# A helical minibinder against a flatworm PWI domain

The starting design was a 64-residue minibinder with four helices, set against a PWI domain-containing protein from Platyhelminthes. None of these binders was made or assayed, so every structure and binding effect here is a prediction.

Target sequence: MEQRAAKPTLSWLPPSATSSQKPLPPPPEEPHVSRLSTAEKKAVIKRIIEQIPTAKEDLFAYPIDWAIVDSEFVNTRIRPWVDKKIVAYIGESEATLSNFICEQVLEHNPPTKILTEIAMVLDEEAEVFVVKMWRLLIYVIAEKKLGLSV

Starting design: SAAERAARLEELLEGLERGEGTEESFREAYELAENDEQRYRALGAYLDIIENPEEVAEAYEEYI

In silico complex, binder last:
């Protein structure tokens, strides 16, 4: 029983509606993002979030577009989150652990391997950490592919 | 007590779902929640209250 309603279909904007090429649109210096209203952007973000599996097994089986996951992506979007969570779990920053985790992601390692390796440090917290990190990874990849980053 | 905690949580969740919640009431609901179903119910309702899409994304990233 993941949600009160089945996967919501309440979004006002179908995902496929944004790939139009029209001769009339202005030549934007900014990509497609500038054409979406505040409400339309929110609806797209909500749809991305609703598609992310909540169960660990489904989440870890979710296909990752690893071509997106390079050094700049990891250091800009993943590392800040990792650093914050390590402080939350350990009570202080720990650069060696942060670097290790970020390198595992950058090397495109499967989440089960990362979980096994960080369990030696985080013990029972390791599963929650990797599950949340994988939700983040899927979200940020989708956000980047759609040009939604602020 | 467990009964008082459950009643408070349901009150908070219903308020959030009516669009009457705040970040503070969301955080209280999130802390009272005992399982992921309740946490995602609270988070989903809170994200619906937020109008700014950048803030929606930031809240999701913070609370996932």

The binder sat on a largely helical surface, mainly through helices 3 and 4. Helix 3 and the following loop met the target's K42 and K46, while helix 4 ran from target T38 past I49 and Y139 to R77, W81 and K84. The binder's last residue rested against target R135 and L136. Each round put one mutation into the baseline, the best design so far.

## The ends of helix 4, and helix 1

The first round, P53L, gave a large predicted loss. At the start of helix 4, the proline had nestled against target T38, K41 and K42; with leucine, the binder could not be placed reliably. Proline's compact, rigid ring probably suited both the helix start and the close approach to the target.

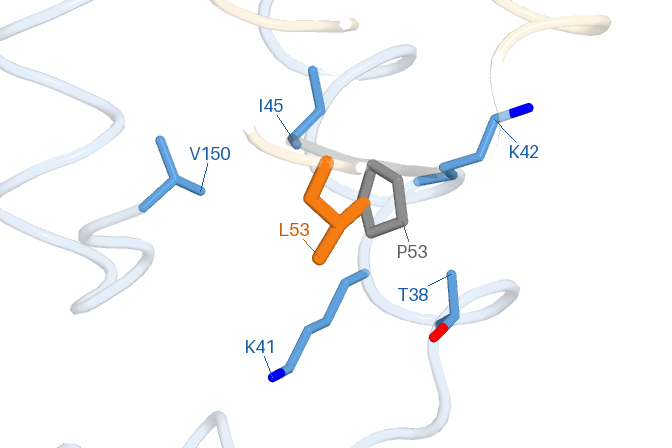
P53L beside target T38, K41 and K42, with the old side chain in gray, the new one in orange and target residues in blue. These views use one predicted model apiece and draw its polar contacts as dashes; the text counts only contacts that most of the models share.

E17Y left computed binding essentially unchanged. Neither side chain made a lasting target contact from this position in helix 1.

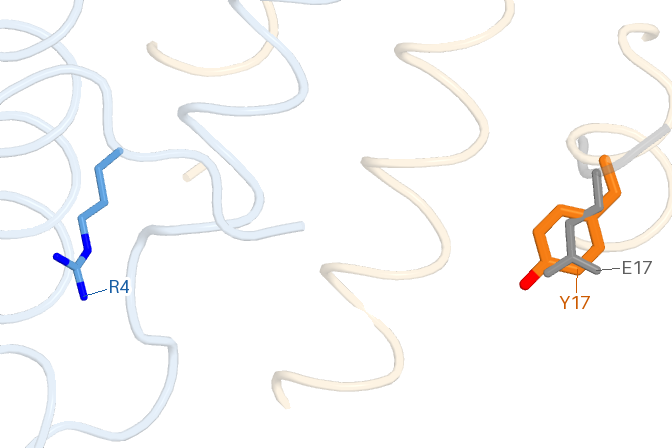
E17Y with target R4.

With I64Y, the predicted effect was strongly negative. The terminal isoleucine had leaned against target R135 and L136, and the tyrosine variant had no trustworthy binding mode. A long, rigid ring with a polar tip may have been too much for that space.

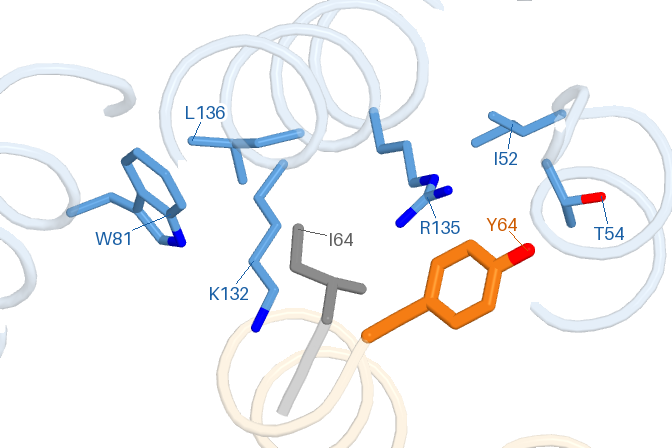
I64Y among target W81, K132, R135 and L136.

## The faces of helices 3 and 4

A57V produced a predicted gain. Alanine in helix 4 had only grazed target I45, Y139 and E143, whereas valine fitted against I45, Y139 and V150, apparently filling a hydrophobic gap. Binder G44 and L47 also picked up contacts with target K46. Binder Y60 lost touch with target I52, and binder E61 was no longer close to the like charge of target E143. V57 entered the baseline.

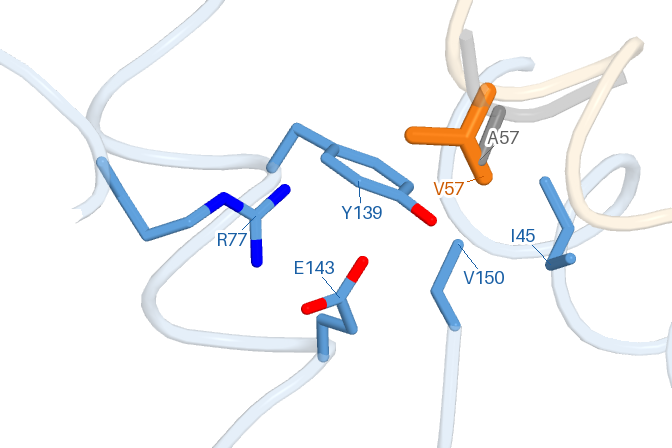
A57V with target I45, Y139 and V150.

Computed binding fell sharply with L47A, in helix 3. Alanine preserved the backbone hydrogen bond to target K42 but gave up leucine's contact with K46, and binder Y60 parted from target Y139. New contacts from binder Y30 and D48 did not compensate. The long nonpolar stem of a lysine offers a surface for packing, and alanine was probably too short to use it.

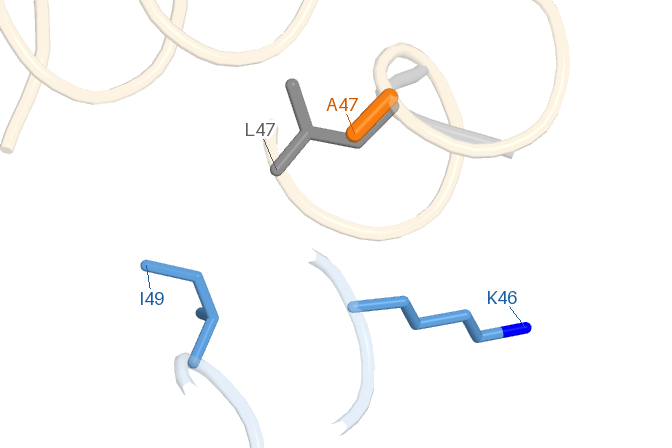
L47A beside target K46 and I49.

## The C-terminal end and the loop before helix 4

For I64L, the predicted effect was positive. Leucine kept isoleucine's contacts with target R135 and L136, reached W81 and K132 as well, and added a backbone hydrogen bond to K132. Binder Y30 also hydrogen-bonded to that lysine. Moving the branch one carbon outward seemed to suit a site that had rejected tyrosine's bulk. The baseline now carried A57V/I64L.

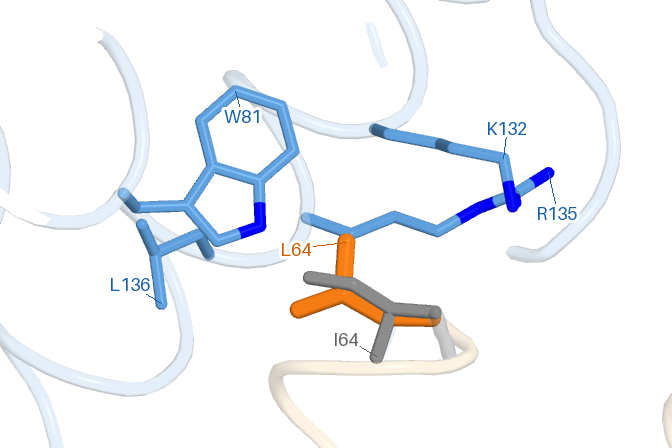
I64L among target W81, K132, R135 and L136.

E62D brought a predicted loss. Aspartate in helix 4 retained the salt bridge to target K84, but the backbone hydrogen bond to target K85 disappeared, as did the bond from binder Y30 to target K132. The shorter side chain may have held the charge pair only by shifting the end of the helix.

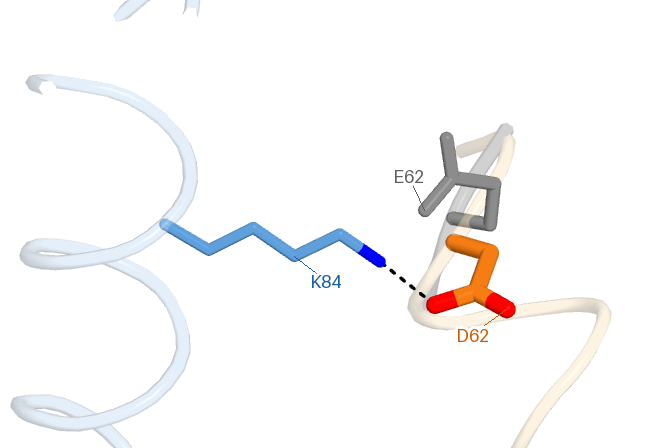
E62D next to target K84.

Computed binding also went down with E51R. The loop glutamate had only brushed target K42, and arginine did little more, skimming T38 and K42. Farther away, binder Y30, E62 and L64 lost contacts with target K132, K84 and W81, respectively. Positive charge may be unwelcome beside this lysine-rich helix, though the local contacts did not explain those distant changes.

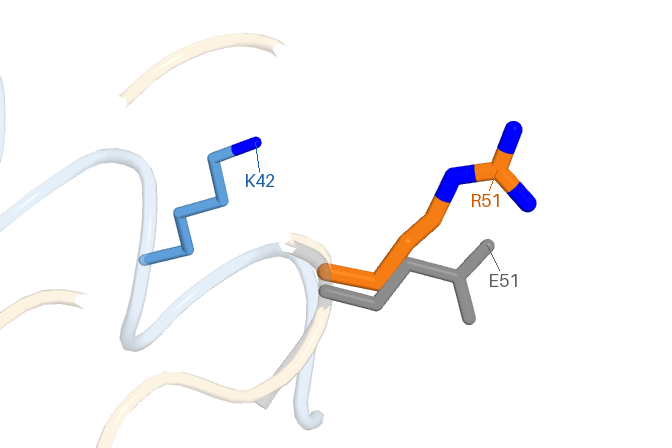
E51R near target K42.

## Around the target's I45, I49 and K42

Y60L caused a large predicted loss. Tyrosine in helix 4 had lain against target I49 and Y139, and leucine touched both, plus I45. However, binder G44 and L47 let go of target K46, and binder P53 of target K41. The broad aromatic ring may have set the spacing for the surrounding interface.

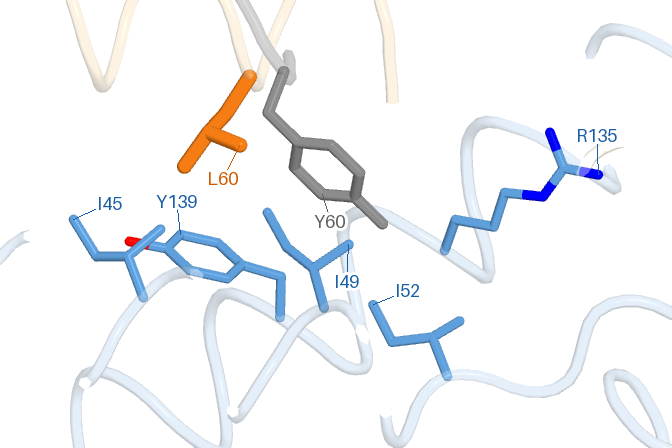
Y60L with target I45, I49 and Y139.

The predicted effect of V56I was neutral. Both side chains rested against target K42 from helix 4, so the extra carbon found no new partner. Binder G44 and L47 lost their target contacts without an evident net cost, a reason for caution about blaming those contacts alone in other rounds. Valine stayed.

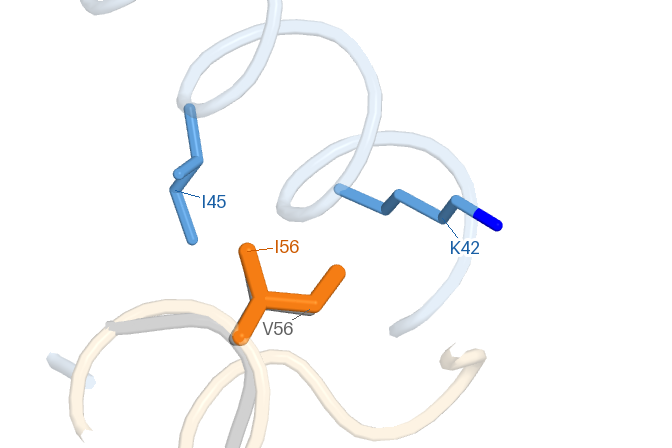
V56I beside target K42 and I45.

Y60M sent computed binding steeply down. Like leucine, methionine touched target I45, I49 and Y139. The rest of the interface rearranged: binder D36, Y40 and L64 found new partners, while binder Y40, L47 and P53 lost packing against target R135, K46 and T38, respectively. Since neither a branched nor a flexible nonpolar side chain could replace tyrosine, its shape probably mattered beyond simple hydrophobicity.

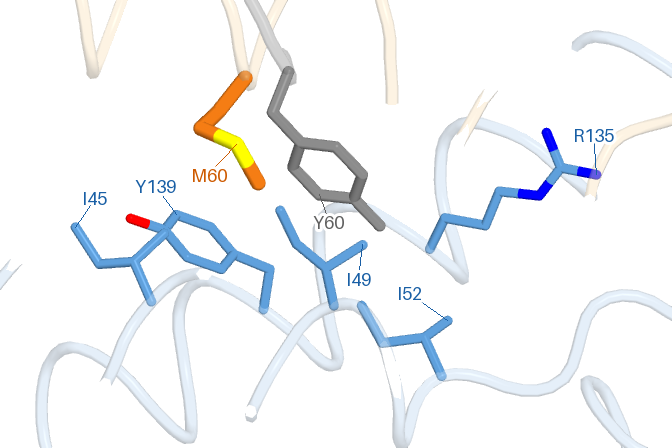
Y60M with target I45, I49 and Y139.

A large predicted loss followed L47E. Leucine had lain along target K46, with its backbone bonded to K42; glutamate left the binder without a dependable placement. An acid might seem a natural partner for those lysines, but together with L47A, the result suggested a need for nonpolar bulk here.

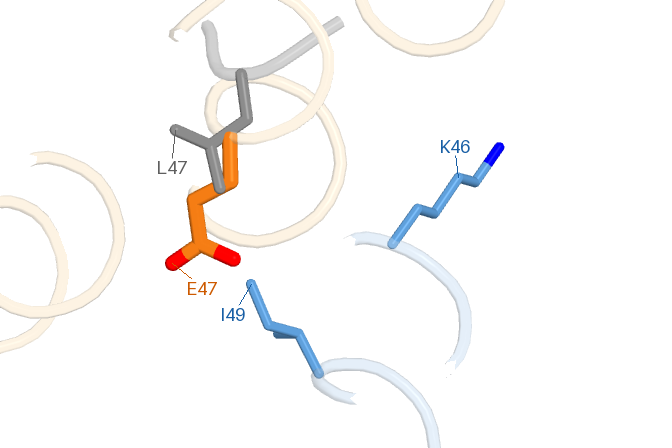
L47E beside target K46 and I49.

## The rim of the interface

N35D made no appreciable difference to computed binding. Neither residue engaged the target consistently from the loop before helix 3. Binder L64 lost its packing against target R135, with no apparent penalty, and the mutation was not kept.

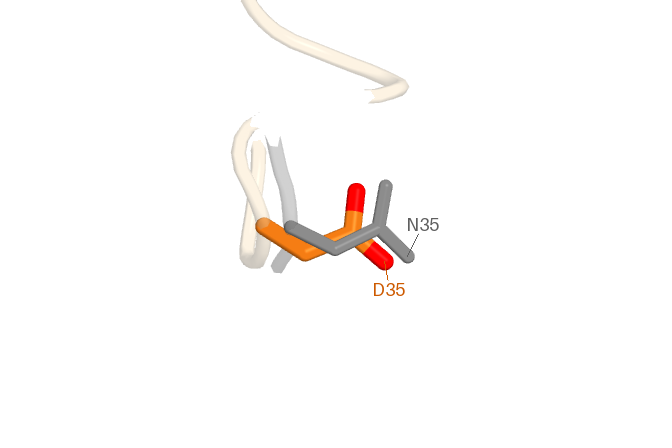
N35D, with no target residue close enough to be drawn.

The predicted effect of E54K was likewise negligible. Glutamate near the start of helix 4 had rested against target V150, which lysine only grazed. Tolerance of a charge reversal suggested that this position contributed little, and glutamate remained.

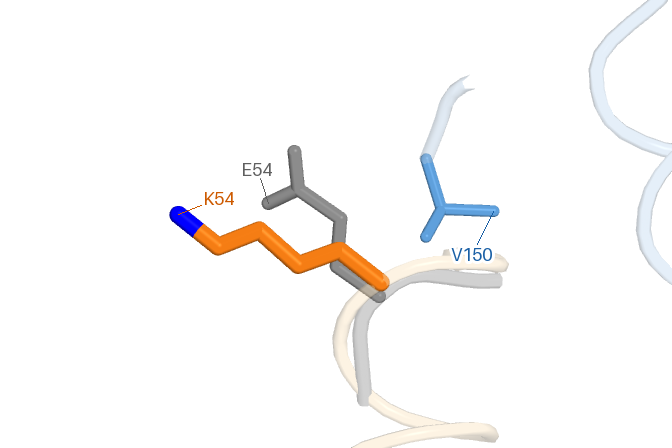
E54K beside target V150.

## Facing the target's R135 and R77

With Y40W, computed binding stayed about level. Tryptophan in helix 3 kept tyrosine's packing against target T54 and R135, but not its hydrogen bond to R135. The salt bridge from binder D36 to that arginine also went, along with the bond from binder Y30 to target K132. The larger ring offered no net advantage.

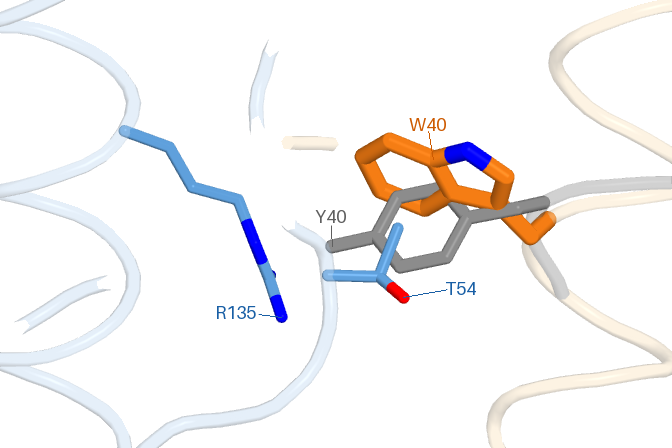
Y40W with target T54 and R135.

Y40Q yielded a predicted gain. Glutamine made only glancing contact with target T54 and R135, giving up tyrosine's packing and hydrogen bond, while binder Y63 gained a backbone hydrogen bond to target K132. A slimmer, flexible side chain may have let the nearby C-terminus settle better than either ring did, but the contacts explained this result only weakly. Q40 joined the baseline.

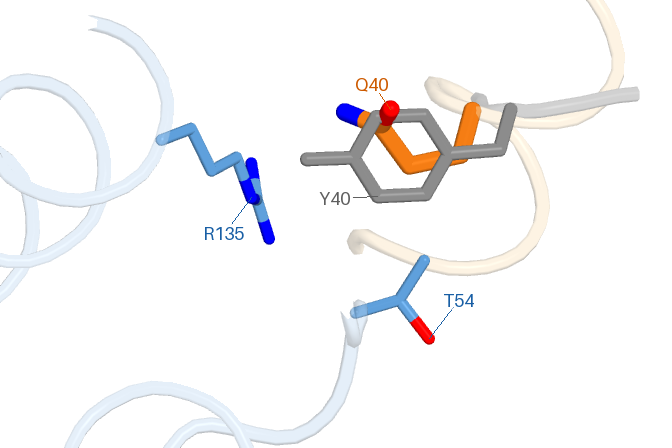
Y40Q with target T54 and R135.

E61Y had little predicted effect. In helix 4, tyrosine replaced glutamate's salt bridge to target R77 with a hydrogen bond, and kept the backbone bond to W81 and the contact with L136. It also reached target Y139, which binder V57 no longer touched. These exchanges seemed to cancel, and glutamate stayed.

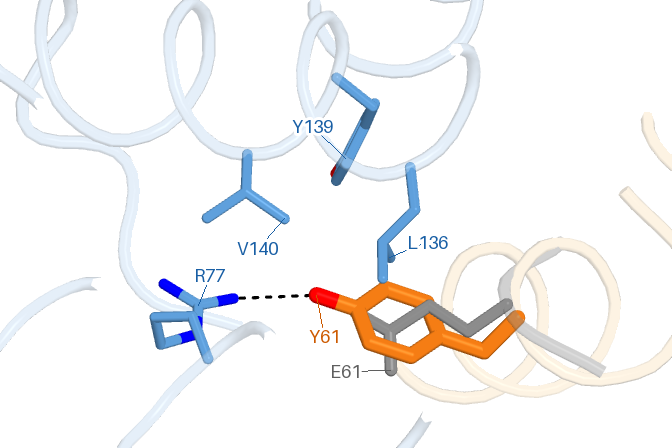
E61Y among target R77, L136 and Y139.

## What the target wants

The best design carried Y40Q/A57V/I64L. It showed a large predicted gain over the start, and its interface was modelled with confidence.

Final design: SAAERAARLEELLEGLERGEGTEESFREAYELAENDEQRQRALGAYLDIIENPEEVVEAYEEYL

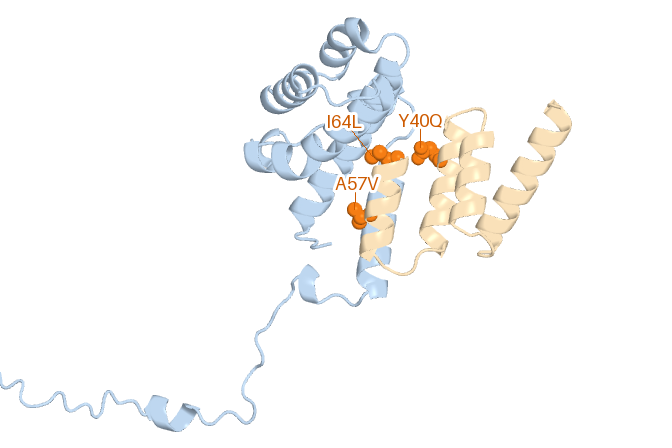
The final complex, with the target in pale blue, the binder in pale orange and the side chains that differ from the start as orange spheres.

The predictions favored a closely fitted, largely nonpolar face on and just beyond the binder's helix 4. That meant proline at 53 against target T38 and K41, valine at 57 against I45, Y139 and V150, tyrosine at 60 against I49 and Y139, and leucine at 64 against W81, K132, R135 and L136. On helix 3, they favored leucine at 47 along target K46, and glutamine over an aromatic ring at 40.

Around that core, binder acids D36, D48, E61 and E62 paired with target R135, K46, R77 and K84, respectively. Glutamate was preferred to aspartate at 62, while 61 also accepted tyrosine, and binder positions 17, 35, 54 and 56 tolerated the changes tried. The predictions argued against leucine at 53, tyrosine at 64, aliphatic replacements for Y60, a small or acidic side chain at 47, and arginine at 51 beside the target's lysines.